Interviewer: What surface does the binder cover on its target, a TraB family protein from a Candidatus Bathyarchaeota archaeon?

The target sequence: MKVEILNIDYTNYINILGTAHFTQRSIIEAYQAVKNTGTKDLAIELDEKRFRILNKLCFFCLKKASCSSRCEFIKATEALGNIDANIWLIDMSEEDMLYRIQRLNPSISQAQLTYALNIIKDEELPWLWEKGFKNEALKRSIKRLELLQKISPQIWRVLIEERNALMAARLAAIASNIIENDETPNILALMGAAHVEGVKKLLENPILIQLTLKKLDLQYSPPTLIRRIRLQN

The starting binder, 73 residues long: MEELMEILYEIARLQRQMSFNVDDPEKYKEVRRERRGLVDEFKSKLSEKLSKGELTNRDKVRLILFMGLNFRQ

Here is the predicted structure of the unmutated complex.
């Protein structure tokens, strides 16, 4: 299906919630956002493979509210209690990220590996999110991405610029399809907080979406739809 | 390479346990200590595999992707 992007401000139809992946605060906030918006169109920063992996039942914690295998994206899908709700997977696939990074970056440097190690060493960033210091946590995340952009423009291009453009295109396509069916979109989009500003800017000025995809040599593909329907008992 | 990924998965699980215990300083510190031990183990094994030439460029990209998708934002 080809995307038809209208020249409108899509942020009138799309509520975007920035998250810190796997934090208890983001889990609670994402669940509550689904309830508060009453959305029937939940878009999440996952691909099909990650969704399947994260959506599996945890054999060790079965039905426990404290299960640490549930992220904010999956918990938000559990907040949908509507048989007509849609779950949209809007992120680039891991396979495509891998392919595009390898194509653009033929040799991973020691500095790039050290950068990645510093991510897993950073205990403070998740703690800031949990304690409600979102502005400080976001500033720290942005500075980290600025460092990535300096160390590897190619990895940054794929992980930030290309994913932002693809997610914006997919969100615009979802909204446009709803508008074309004579309905008003009420989309809730969940994504890592560092993506929110970039995606929002593209949705506010959607002419930039197709220009950006062309600039990046990134082919559009539609989001994956997971229908949330009540199975017959 | 599978060994490295298994350590990263366990580091991620311990980070989530720290999050659940953010209001229990003694339990938080206990889990943090265990997590730091695994981070040190990961660094040591990564360094060993790099020195032996056992990681392809594709392997390194896979490690970077896992860390970027599971530990930040």

Designer: It covers a mostly helical surface, hydrophobic around the target's Leu98, Ile108 and Ile120 and charged around Glu123 and Lys131. All structures and outcomes here are computed, not measured. Mutated residues are the binder's; the residues they touch are the target's.

Interviewer: Round one changes isoleucine 11 to leucine, asparagine 57 to tyrosine, valine 61 to phenylalanine and glutamine 73 to tryptophan. Asn57 hydrogen-bonds to the backbone around Pro106, Val61 meets Leu98, and the others make glancing contact. Does this cost binding?

Designer: Yes, predicted binding drops, so the starting design remains the running best. Trp73 reaches Ser141, but Tyr57 makes fewer backbone bonds and Phe61 leaves Leu98. The larger rings may fit poorly.

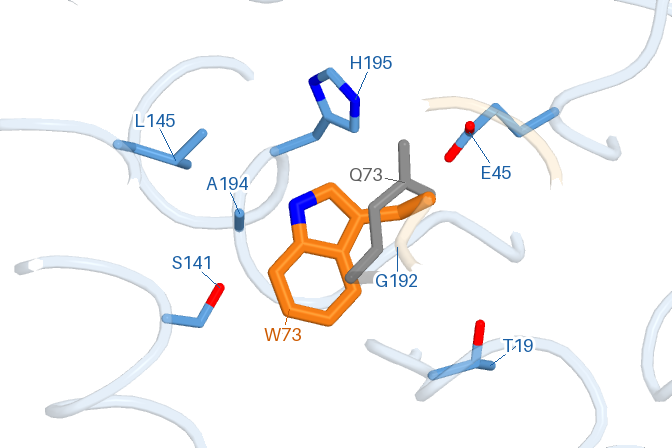
Glutamine 73 to tryptophan near Ser141 and Ala194, with the old side chain gray, the new one orange and target residues blue. The close-ups each come from a single predicted structure, whose polar contacts are dashed; a bond that most other predictions lack is treated as absent in the text.

Interviewer: Round two changes glutamine 15 to asparagine, arginine 35 to isoleucine, arginine 36 to asparagine and valine 39 to glutamine. Gln15 touches Pro126, Arg35 bonds to Ile120's backbone, Arg36 pairs with Glu123, and Val39 grazes Ile120. Weaker or stronger?

Designer: Weaker, in the prediction. Gln39 rests on Ile120, but the hydrogen bond and salt bridge disappear, probably because the replacements lack arginine's reach and charge.

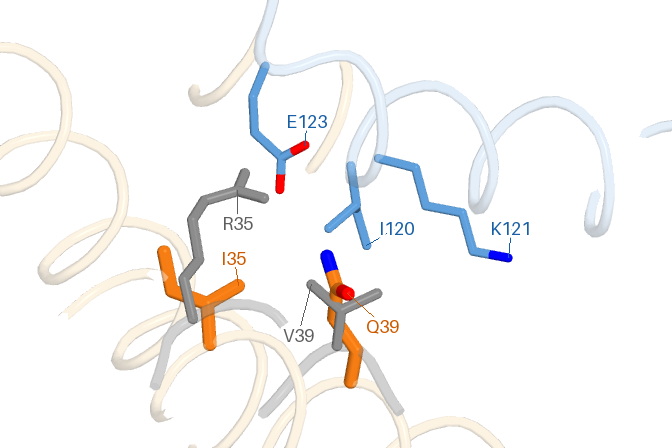
Valine 39 to glutamine and arginine 35 to isoleucine, beside Ile120 and Glu123.

Interviewer: Round three changes valine 22 to leucine, arginine 36 to lysine, arginine 58 to tyrosine and arginine 72 to glutamate. Their respective contacts include Lys131, Glu123, Gln102 and, faintly, His21. Tighter, looser or the same?

Designer: Looser, as modelled. Glu72 bonds to Ser141, but the salt bridges to Glu123 and Lys131 go. Even lysine loses Glu123, suggesting that charge alone is insufficient at 36.

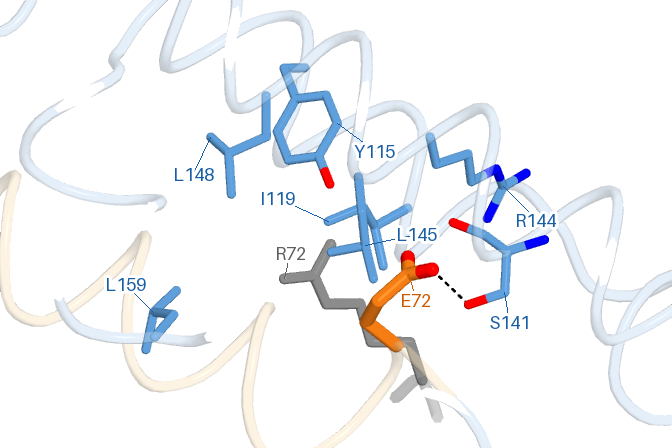
Arginine 72 to glutamate, near Ser141 and Arg144.

Interviewer: Round four changes lysine 60 to glutamate, isoleucine 64 to glutamate, leucine 69 to proline and phenylalanine 71 to leucine. The first two cover Ile108 and Leu113, Leu69 meets Met97, and Phe71 meets Ile120. Does binding rise?

Designer: No, predicted binding falls sharply. Both glutamates leave Leu113, and Pro69 loses contact. Charge against a greasy patch and proline in a helix are both plausible causes.

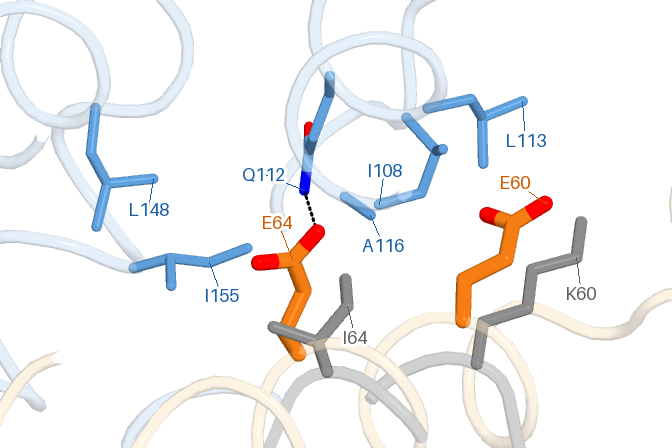
Isoleucine 64 and lysine 60 to glutamate, facing Ile108 and Leu113.

Interviewer: Round five changes arginine 16 to glutamine, by Phe22 and Ser68, and methionine 67 to isoleucine, on Ala116 and Ile120. Does this bind more tightly than the running best?

Designer: Yes, it is predicted to, and it becomes the running best. Gln16 touches Phe22 and Phe60, while Ile67 adds Ile119. The branched side chain may fill that hydrophobic patch better, though either mutation could be responsible.

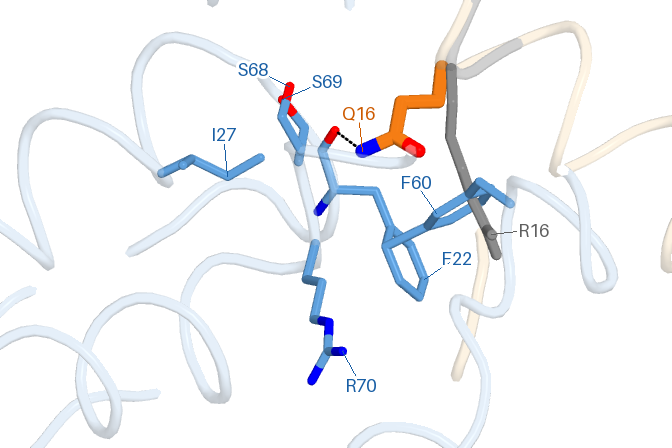
Arginine 16 to glutamine, near Phe22 and Phe60.

Interviewer: Round six changes leucine 46 to tyrosine, on Leu117, and glutamine 73 to methionine, on Ala20. Any cost?

Designer: No, computed binding holds, and the running best stays. Met73 nestles among Trp129, Ala137 and Leu138, while Tyr46 shifts to Leu113 and the binder's Leu50 loses that contact. Gains and losses may cancel.

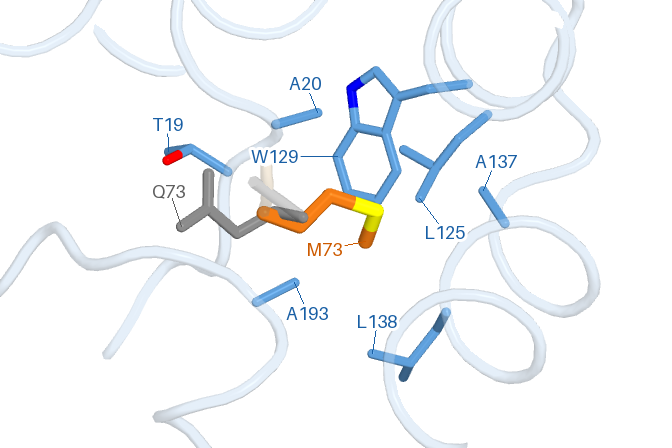
Glutamine 73 to methionine, among Trp129, Ala137 and Leu138.

Interviewer: Round seven changes arginine 13 to tyrosine, arginine 32 to lysine, leucine 46 to glutamate and leucine 65 to methionine. They currently touch Phe60, Glu123, Leu117 and Met97, respectively. Does binding weaken or strengthen?

Designer: Neither; the prediction is steady, so nothing is kept. Lys32 pairs with Glu123 and Glu124, and Met65 adds Glu94 and Ile101, perhaps offsetting Glu46's departure from Leu117.

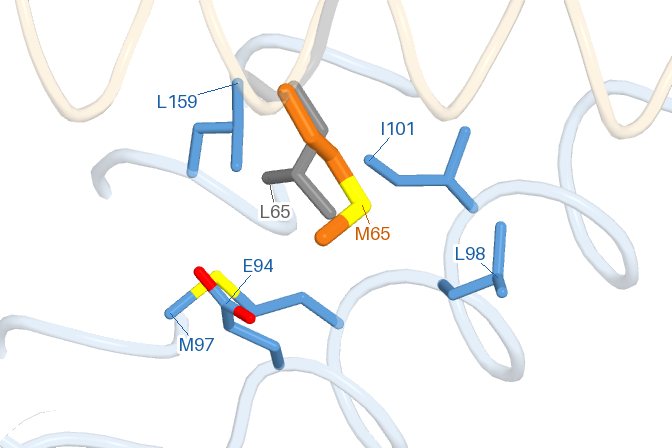
Leucine 65 to methionine, against Met97, Leu98 and Ile101.

Interviewer: Round eight changes arginine 58 to tryptophan, lysine 60 to valine, valine 61 to leucine and arginine 62 to glutamate. Lys60 lies on Ile108 and Leu113, and the rest touch Leu98. Your verdict?

Designer: The same predicted binding, with nothing carried forward. Val60 keeps both partners, and Leu61 and Glu62 still meet Leu98. Position 60 seems to need its carbon surface more than its charge.

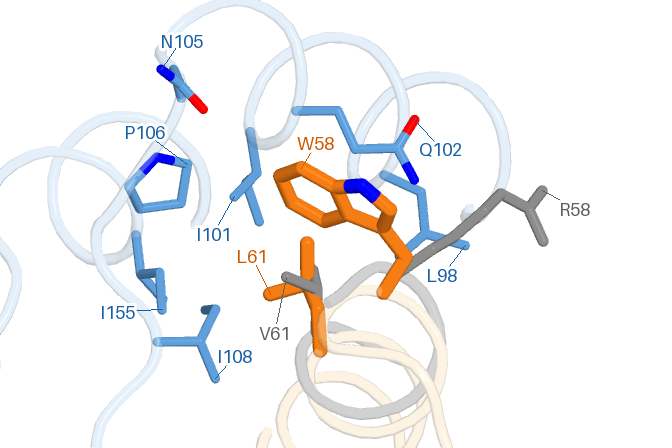
Valine 61 to leucine and arginine 58 to tryptophan, near Leu98 and Gln102.

Interviewer: Round nine changes alanine 12 to tyrosine and phenylalanine 71 to methionine. Ala12 brushes Phe60, and Phe71 sits on Ile120. Does binding go up?

Designer: No, it is predicted to fall. Tyr12 gains His21 and Phe22, and Met71 keeps Ile120. The binder's Gln16 loses Phe60, but the contacts offer no clear explanation.

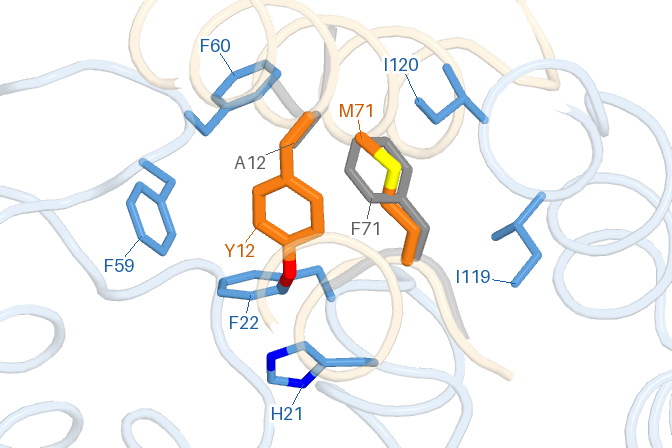
Phenylalanine 71 to methionine and alanine 12 to tyrosine, with Ile120, His21 and Phe22.

Interviewer: Round ten changes alanine 12 to valine, arginine 13 to phenylalanine, glycine 68 to leucine and glutamine 73 to leucine. Ala12 and Arg13 lie by Phe60, Gly68 has no stable partner, and Gln73 touches Ala20. Tighter than the running best?

Designer: Yes, tighter in the model, and all four enter the running best. Leu68 reaches Tyr115, Ile119, Leu148 and Leu159, while Leu73 settles against Trp129, Ala137 and Leu138. Val12 meets Phe22, and Phe13 only skims Lys64. Burying more hydrophobic surface probably helps, though Met73 made similar contacts in a round without a gain.

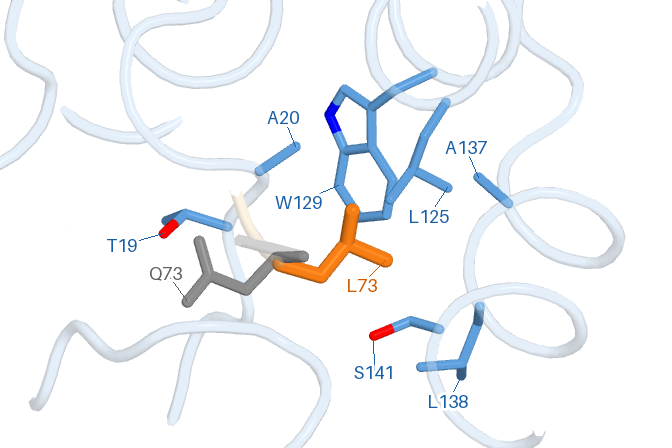
Glutamine 73 to leucine, among Ala20, Trp129 and Leu138.

Interviewer: Round eleven changes phenylalanine 20 to asparagine, arginine 35 to lysine, leucine 46 to tyrosine and asparagine 70 to tyrosine. Their partners are Gln24, Ile120's backbone, Leu117 and Phe22. Do we lose anything?

Designer: Yes, predicted binding declines. Lys35 keeps the backbone bond and Tyr70 adds Arg50, but Asn20 nearly leaves Gln24, and the binder's Phe42 and Leu50 lose Ile120 and Leu113. Thinner packing may be responsible.

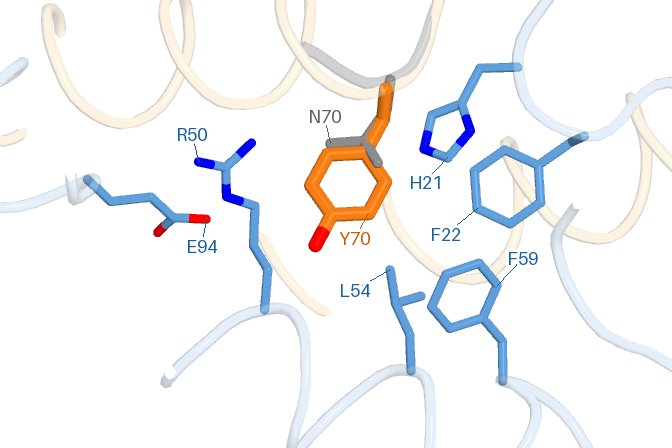
Asparagine 70 to tyrosine, near Phe22 and Arg50.

Interviewer: Round twelve changes tyrosine 28 to methionine, isoleucine 64 to leucine, leucine 69 to isoleucine and phenylalanine 71 to tyrosine. Tyr28 rests on Trp127, Ile64 on Leu113, and Leu69 on Glu94 and Met97; Phe71's backbone bonds to Arg144. Stronger or weaker?

Designer: The model says weaker. Tyr71 meets Ile119 and Ile120, but the mutated residues give up Trp127, Leu113, Glu94 and Arg144. Shape apparently matters even between similar side chains.

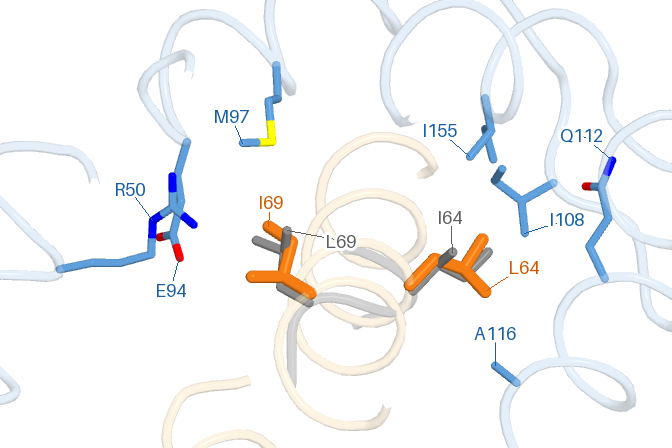
Isoleucine 64 to leucine and leucine 69 to isoleucine, near Ile108 and Met97.

Interviewer: Round thirteen changes glutamate 10 to tyrosine, phenylalanine 20 to threonine, asparagine 70 to valine and arginine 72 to histidine. Glu10 and Arg72 form salt bridges with Lys64 and Glu45; Phe20 touches Gln24, and Asn70 touches Phe22. What's the verdict?

Designer: About the same predicted binding, so the running best stands. Thr20 and Val70 keep their partners. Both bridges go, but His72 bonds to Ser141 and no longer puts arginine's charge beside Arg163, which may compensate.

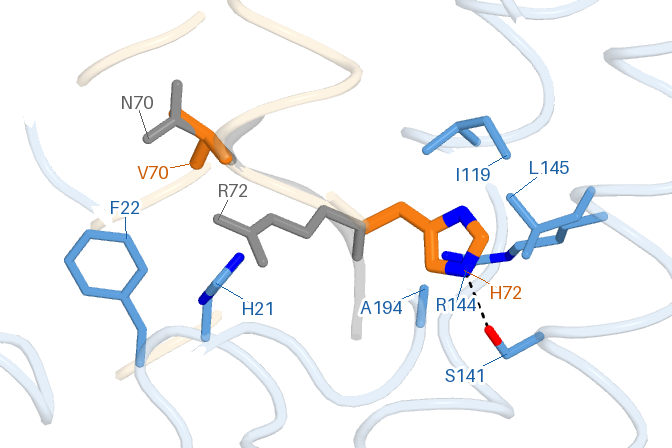
Arginine 72 to histidine and asparagine 70 to valine, near Ser141 and Phe22.

Interviewer: Round fourteen changes phenylalanine 42 to isoleucine, on Leu117 and Ile120, and leucine 73 to glutamine, in the pocket by Leu138. Does binding rise?

Designer: No, modelled binding falls. Ile42 loses contact, Gln73 leaves Ala137 and Leu138, and the binder's Asn57 loses its backbone bonds. Both mutations remove hydrophobic packing, so either could be the cause.

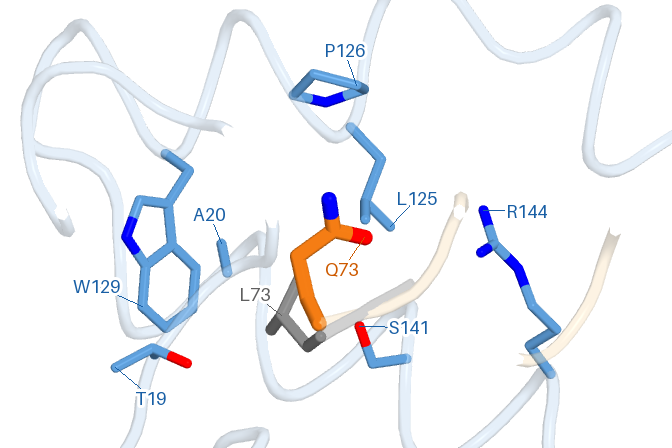
Leucine 73 to glutamine, near Ala20 and Trp129.

Interviewer: Round fifteen changes phenylalanine 13 to arginine, lysine 43 to glutamate, lysine 60 to valine and valine 61 to asparagine. Phe13 skims Lys64, Lys43 sits near the like-charged Lys121, and the other two touch Ile108. Does it bind more tightly than the running best?

Designer: No, predicted binding is essentially unchanged, and none is kept. Arg13 meets Phe59 and Phe60, and Val60 keeps its contacts. Glu43 pairs with Lys121, perhaps balancing Asn61's loss of Leu98 and Ile101.

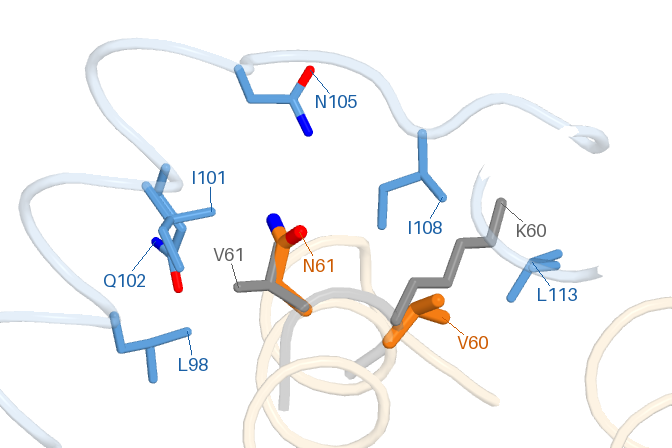
Valine 61 to asparagine and lysine 60 to valine, near Ile108 and Leu113.

Interviewer: Which design is best overall?

Designer: Round ten's, which carries Val12, Phe13, Gln16, Ile67, Leu68 and Leu73 and is predicted to bind far better than the start.

Its sequence: MEELMEILYEIVFLQQQMSFNVDDPEKYKEVRRERRGLVDEFKSKLSEKLSKGELTNRDKVRLILFILLNFRL

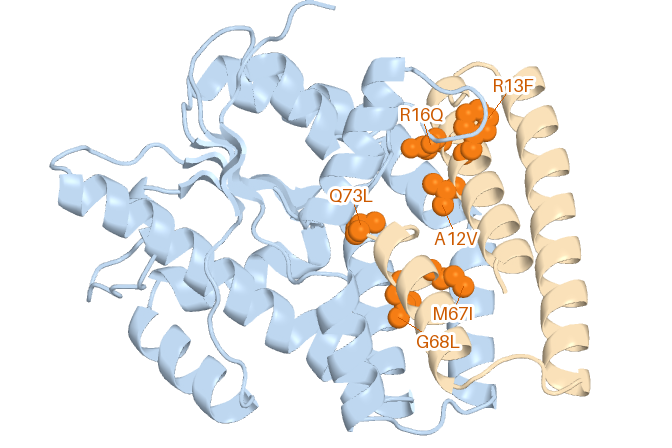
The final complex, with the target pale blue, the binder pale orange and side chains that differ from the start as orange spheres.

Interviewer: What does this target want from a binder?

Designer: The predictions favor hydrophobic packing, though mutations always came in groups, so individual credit is uncertain. On the binder, that means Ile64, Ile67, Leu68 and Leu69 along the third helix, Leu73 in the pocket by the target's Trp129, and aromatic rings at 28, 42 and 71. They also favor Arg36 for its salt bridge and Arg35 and Asn57 for bonds to the target's backbone. Binder positions 13, 46, 60 and 61 tolerate some variety. Avoid shortening the arginines at 35 and 36, putting glutamate at 64, or placing proline in the third helix.